The starting design was an antibody Fv modelled against a helix-turn-helix transcriptional regulator from Ruminococcus.

Starting design: VH: QVQLVQSGAEVKKPGSSVKVSCKASGGTLSKSVISWVRQAPGQGLEWMGWINPLVSYTNYAQKFQGRVIITADESSNTAYMELNSLKSEDTAVYYCAKTKAIYDDDDPLTFIGALDIWGQGTMVTVSS VL: DIVLTQTPLSLPVSLGDQASISCRSSQSLLDDDGDNLLHWYLQKPGQSPKLLIYKASNRESGVPDRFSGSGSGTDFTLKISRVEAEDLGVYFCSQKDEDGPLTFGAGTKLELK

Target: MPAKKITANDVISKRLRSIRAGNDITQAKIAKRLSMTQTAVSRWERQFGTMNAEQIVTYCKIIGANPEEIFAEYCRERSVRR

Numbering is sequential along each chain. HC and LC mark the antibody's heavy and light chains, and unmarked residue numbers belong to the target.

CDR-H2 lay across a target loop and its neighbouring helices. HC Trp50 rested on Ser35, HC Asn52 hydrogen-bonded to the Leu34 backbone, and HC Val55 and HC Tyr57 shared Met36. CDR-H3 reached Arg33 and Leu34, while the light chain met Lys32. Nothing was measured: all structures were predicted, and each outcome came from comparing computed interfaces. Each design was made from, and judged against, the best so far, called the incumbent.

## Design 1

Mutating HC Val33 to His and LC Glu98 to Lys was predicted to impair binding. The valine had grazed target Ser35, and the glutamate had rested against Lys32. A lysine there might repel Lys32, but the complex could not be modelled reliably.

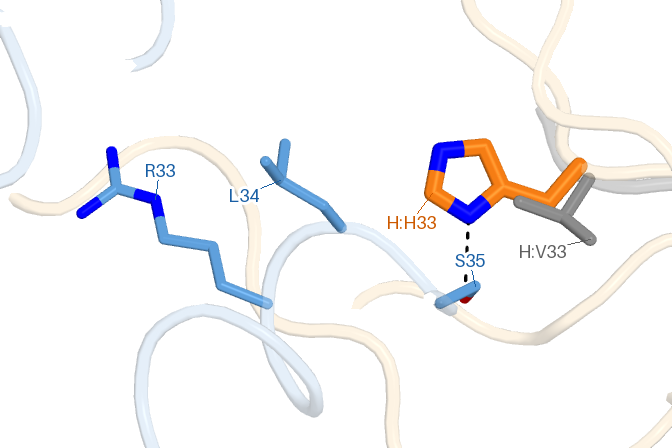
HC Val33 to His near target Arg33, Leu34 and Ser35, with the old side chain gray, the new one orange and the target's residues blue. Each close-up shows one of several predicted models, with close polar atoms joined by dashes; the text follows the consensus of the predictions, so the two can differ.

## Design 2

LC Asp31 to Ser with LC Glu98 to Tyr ranked lower. Both acids had met target Lys32, the aspartate through a salt bridge. Losing that charge pairing is a plausible cause, though no dependable pose emerged.

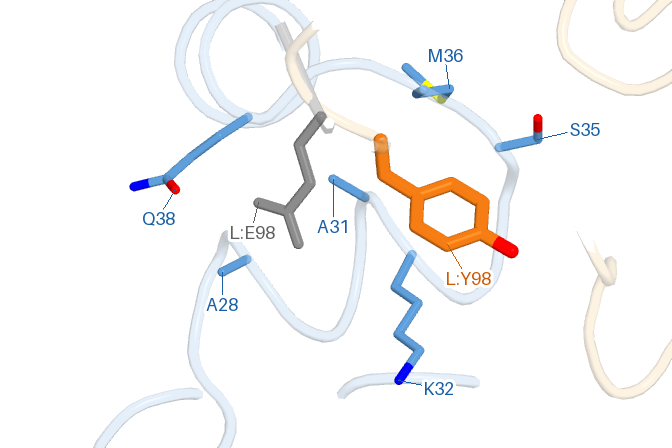
LC Glu98 to Tyr near target Ala28, Lys32 and Gln38.

## Design 3

HC Leu54 to Phe plus LC Asp33 to Ser gave a predicted loss. The leucine had lain against target Glu54, and the aspartate had brushed Lys32. The new placement was uncertain, and neither mutation can be singled out.

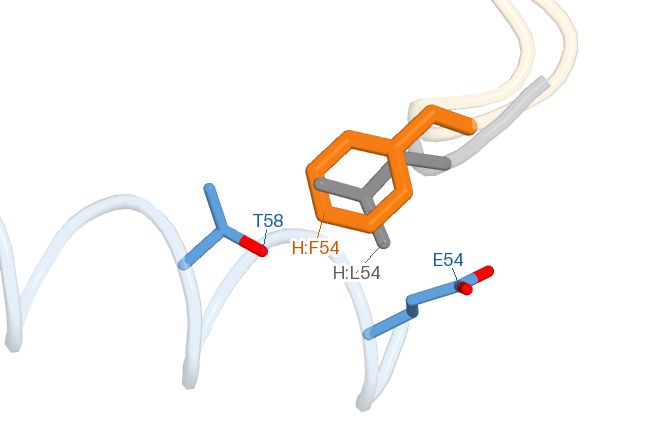
HC Leu54 to Phe beside target Glu54 and Thr58.

## Design 4

With HC Leu54 to Tyr alone, the antibody was predicted to bind more weakly. A large ring may fit less well than leucine against the target helix at Glu54, but there was no trustworthy pose to check.

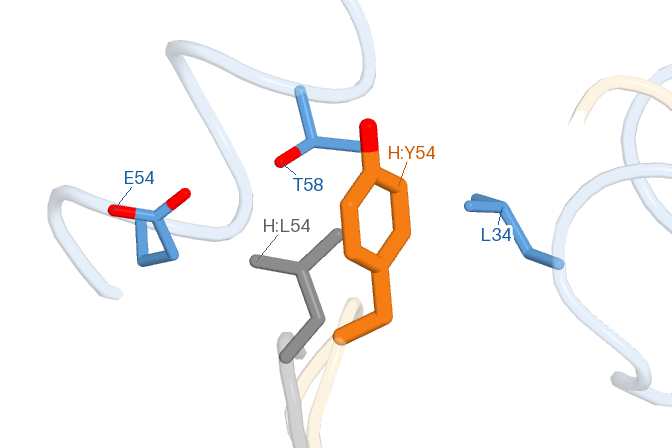
HC Leu54 to Tyr, laid onto the earlier pose, near target Leu34, Glu54 and Thr58.

## Design 5

Changing HC Phe111 to Gln and LC Asp31 to Asn ranked lower, leaving the start as incumbent. Neutral amides replaced both a hydrophobic contact with target Leu34 and a charged partner for Lys32. Either could have mattered, and the new contacts remained unresolved.

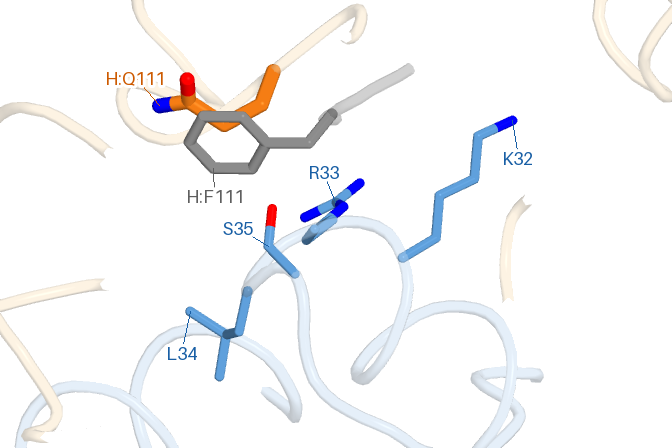
HC Phe111 to Gln beside target Lys32 through Ser35.

## Design 6

HC Val55 to Ile was predicted to improve binding, and this design became the incumbent. Valine had touched target Met36 and Trp44. Isoleucine, one carbon larger, kept both, reached Leu34 and Thr58, and hydrogen-bonded through its backbone to Gln55. It probably filled this largely hydrophobic patch better. Elsewhere, HC Tyr57 gained hydrogen bonds to Thr37, and LC Asp99 bonded to the Thr39 backbone.

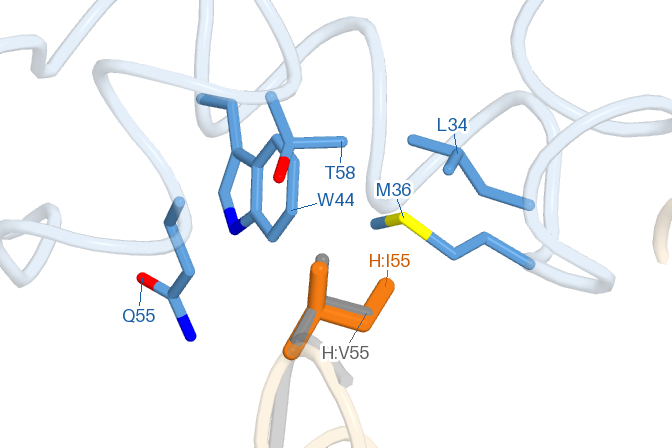
HC Val55 to Ile among target Leu34, Met36, Trp44, Gln55 and Thr58.

## Design 7

HC Pro108 to Trp left predicted binding about the same and was not kept. Proline had only skimmed target Arg33, whereas tryptophan lay against Arg33, Lys61 and Ile62. HC Asp106 also gained a salt bridge to Arg33. Added contacts alone did not guarantee a higher rank.

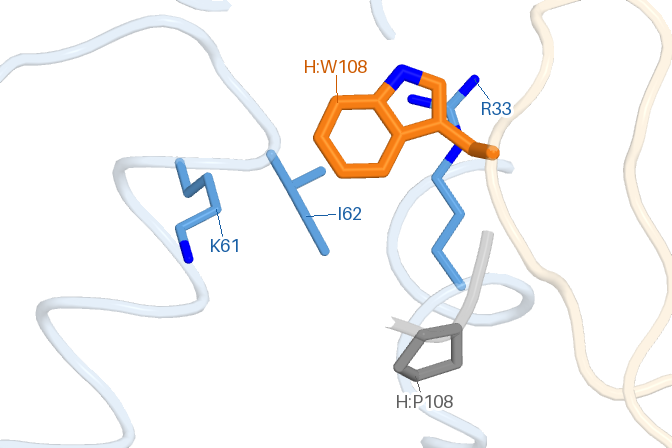
HC Pro108 to Trp near target Arg33, Lys61 and Ile62, with the old binder laid onto the new pose.

## Design 8

A predicted loss followed HC Ser56 to Gly. Serine had lightly touched target Asn52 and Gln55. Glycine made no lasting contact, and LC Asp99 lost its bond to the Thr39 backbone. Glycine's flexibility may have loosened CDR-H2 next to HC Ile55.

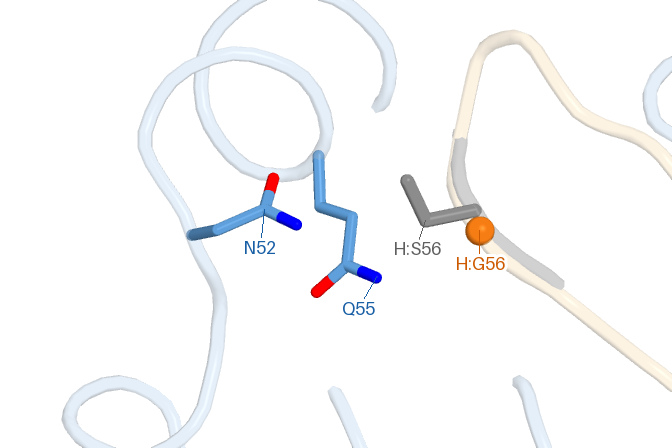
HC Ser56 to Gly near target Asn52 and Gln55.

## Design 9

Together, HC Phe111 to His and LC Asp99 to Arg were predicted to impair binding. Histidine bonded to the target's Arg33 backbone but lacked phenylalanine's packing against Arg33 and Leu34. Arginine gave up the aspartate's bonds to the Gln38 and Thr39 backbone. New LC salt bridges to Lys29 and Lys32 apparently did not compensate.

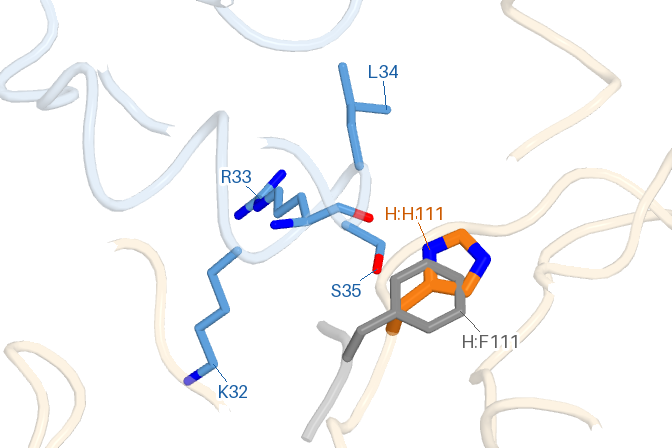
HC Phe111 to His beside target Lys32 through Ser35.

## Design 10

LC Asp99 to Ser ranked lower. Serine merely brushed target Thr37, losing the bonds to the Gln38 and Thr39 backbone, and HC Phe111 lost its backbone bond to Lys32. Gln38 and Thr39 begin a helix, where exposed backbone NH groups often favor a carboxylate, which may explain the preference for aspartate.

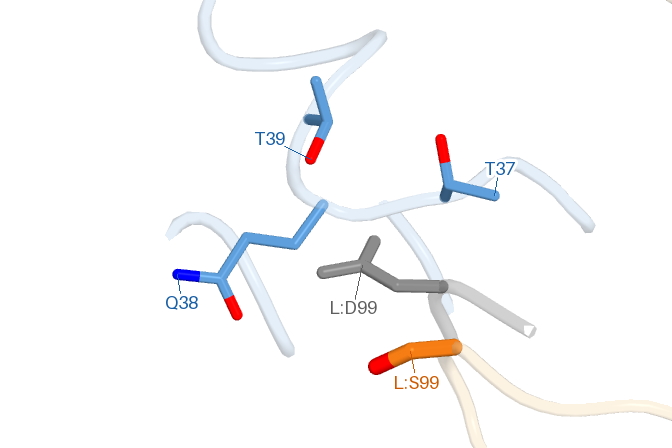
LC Asp99 to Ser near target Thr37, Gln38 and Thr39.

## Design 11

HC Leu54 to Ile with HC Tyr57 to Gly produced a large predicted loss. The leucine had contacted target Glu54, while the tyrosine had covered Met36 and Ala40 and hydrogen-bonded to Thr37. Removing the tyrosine side chain seems the likelier cause, but the mutations were not separated and no reliable pose was found.

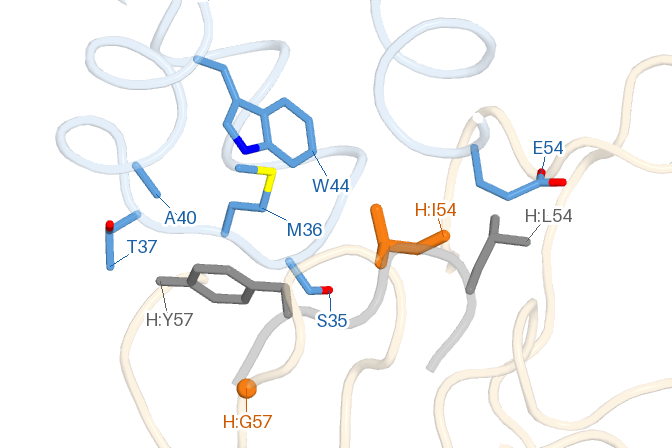
HC Tyr57 to Gly and HC Leu54 to Ile near target Met36, Thr37, Ala40 and Glu54.

## Design 12

HC Leu109 to Tyr ranked about level with the incumbent and was set aside. Both side chains only grazed target Arg33, suggesting that this CDR-H3 position contributed little.

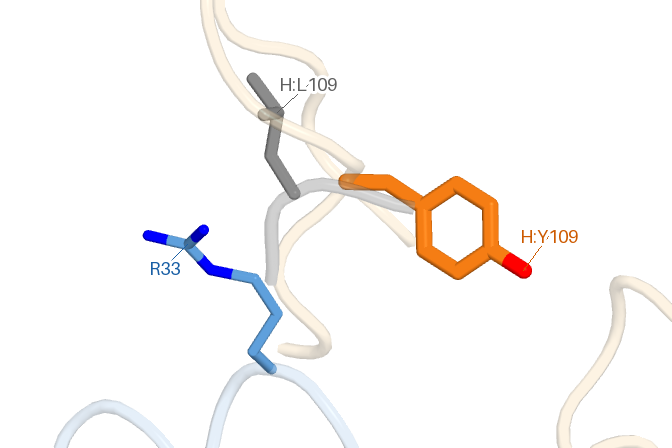
HC Leu109 to Tyr beside target Arg33.

## Design 13

Pairing HC Leu54 to His with LC Glu98 to Tyr made no clear difference to predicted binding, so the incumbent stayed. Histidine kept the contact with target Glu54 and added a hydrogen bond. Tyrosine settled against Ala28 and Lys32, which the incumbent's glutamate had only brushed. HC Phe111 lost its packing against Arg33, perhaps offsetting these additions.

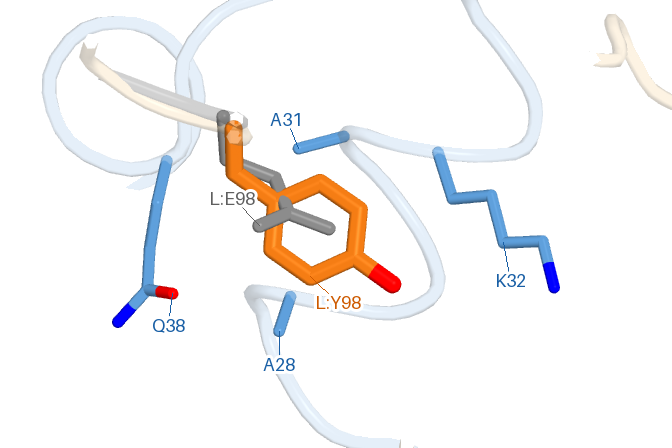
LC Glu98 to Tyr near target Ala28, Ala31, Lys32 and Gln38.

## Design 14

With HC Ser32 to Leu and HC Pro108 to Trp, the antibody was predicted to bind more tightly, and both were carried forward. Tryptophan again reached target Arg33, Lys61 and Ile62, with HC Asp106 bridging to Arg33. Since tryptophan alone had been neutral, the leucine appears to have made the difference, by itself or in combination. Neither residue at HC position 32 steadily touched the target, so the contacts do not explain why.

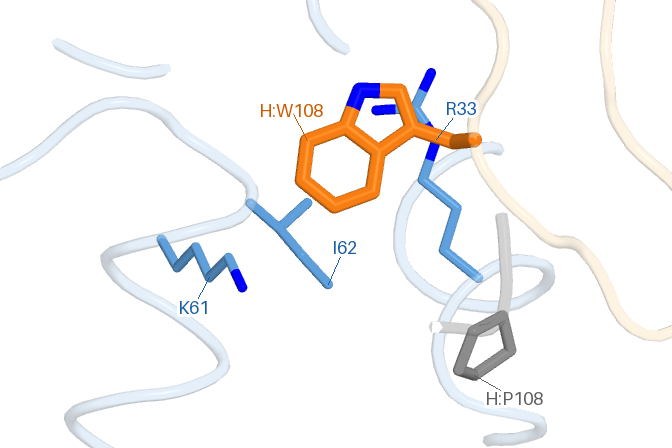
HC Pro108 to Trp near target Arg33, Lys61 and Ile62, with the previous binder placed on the new pose.

## Design 15

HC Phe111 to Arg brought a predicted loss. The backbone bond to target Lys32 survived, but packing against Arg33 and Ser35 gave way to a bond to the Arg33 backbone. A positive side chain probably substituted poorly for the ring beside these basic residues.

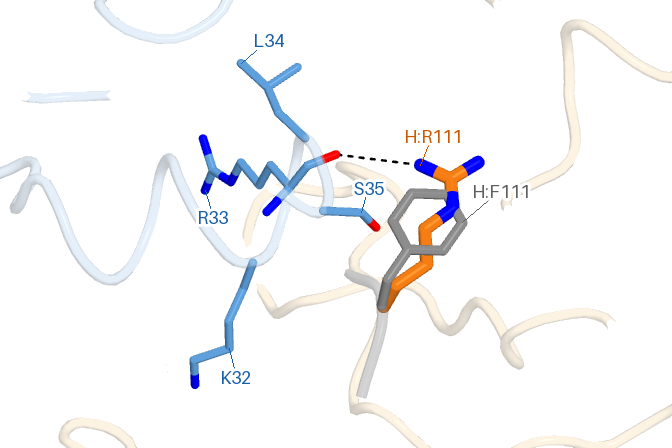
HC Phe111 to Arg beside target Lys32 through Ser35.

## Design 16

LC Asp97 to His ranked higher and gave the new incumbent. Neither side chain held a steady target contact, but nearby LC Asp99 gained packing against Thr37. The effect may have been indirect, through the shape or charge of CDR-L3.

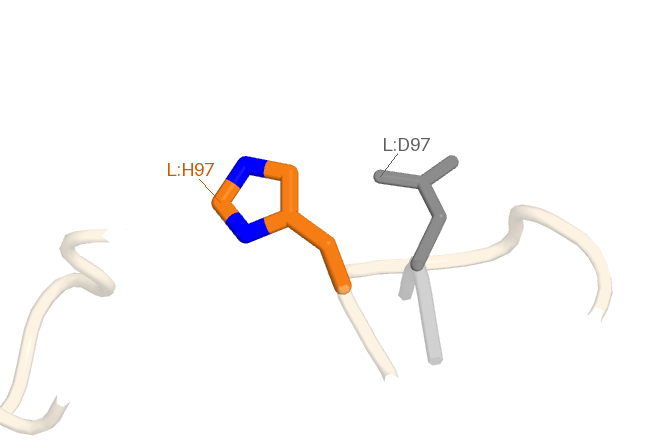
LC Asp97 to His, with no target residue close enough to draw.

## Design 17

HC Phe111 to Leu was predicted to impair binding severely. Leucine kept the backbone bond to target Lys32 and the Ser35 contact, but leaned on Leu34 instead of Arg33. Hydrophobicity alone seemed insufficient, although so modest a shift does not fully explain the size of the loss.

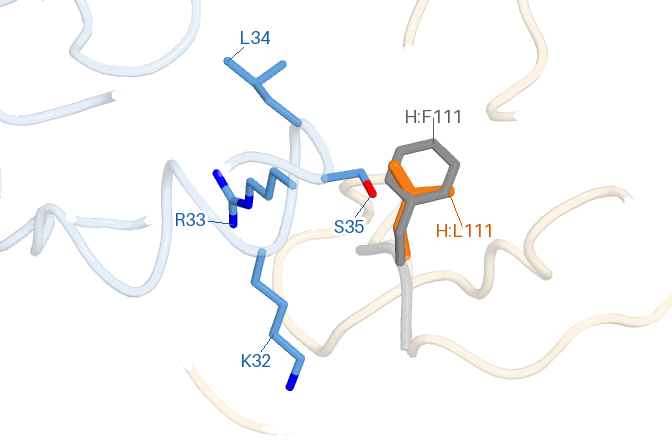
HC Phe111 to Leu beside target Lys32 through Ser35.

## Design 18

HC Phe111 to Arg, repeated on the newer incumbent, again ranked lower. Arginine once more bonded to the target backbone without replacing the ring's packing against Arg33 and Ser35, consistent with a preference for phenylalanine's flat, nonpolar face.

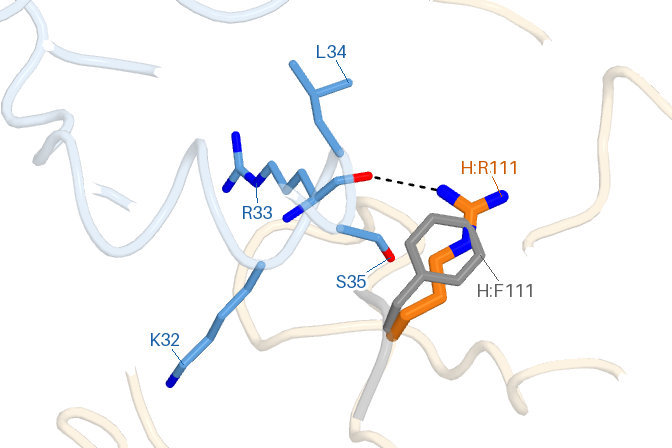
HC Phe111 to Arg near target Lys32, Arg33, Leu34 and Ser35.

## The final design

Design 16 was the best overall, carrying HC Ser32 to Leu, HC Val55 to Ile, HC Pro108 to Trp and LC Asp97 to His. It ranked far higher than the start, and its interface was predicted with moderate confidence.

Final sequence: VH: QVQLVQSGAEVKKPGSSVKVSCKASGGTLSKLVISWVRQAPGQGLEWMGWINPLISYTNYAQKFQGRVIITADESSNTAYMELNSLKSEDTAVYYCAKTKAIYDDDDWLTFIGALDIWGQGTMVTVSS VL: DIVLTQTPLSLPVSLGDQASISCRSSQSLLDDDGDNLLHWYLQKPGQSPKLLIYKASNRESGVPDRFSGSGSGTDFTLKISRVEAEDLGVYFCSQKHEDGPLTFGAGTKLELK

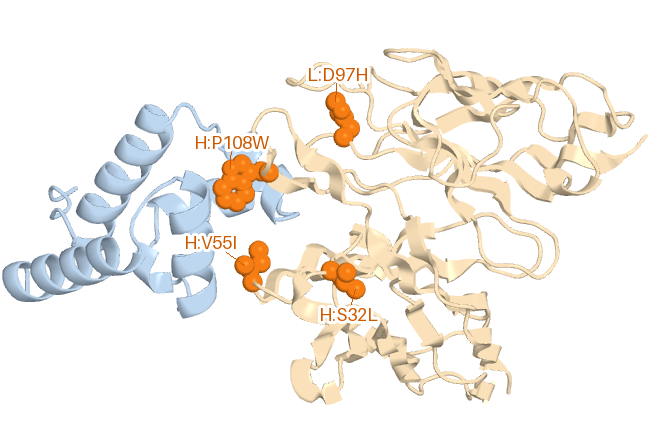
The whole final complex, with the target pale blue, the binder pale orange and side chains that differ from the start as orange spheres.

The predictions favor a binder that grips the target loop from Ser35 to Thr37 and its flanking helices. The best-supported choices are isoleucine at HC 55 for the patch around Met36 and Trp44, phenylalanine at HC 111 against Arg33 and Ser35, and aspartate at LC 99 for the backbone at Gln38 and Thr39. HC Tyr57 appears to supply both packing and hydrogen bonds, alongside the untested HC Trp50 and HC Asn52.

Around this core, the modelled interface pairs acids with the target's bases: HC Asp104 and HC Asp106 with Arg33, LC Asp31 with Lys32, and LC Asp33 with Lys29 and Lys32. Positions without direct contact also deserve attention, since the predictions favor LC His97, and favor HC Trp108 only with HC Leu32. They argue against replacing HC Phe111 or LC Asp99, putting tyrosine at HC 54, or introducing glycine at HC 56. Less certainly, because the evidence came from paired mutations, they discourage removing HC Tyr57 or the acids that form salt bridges with Lys32.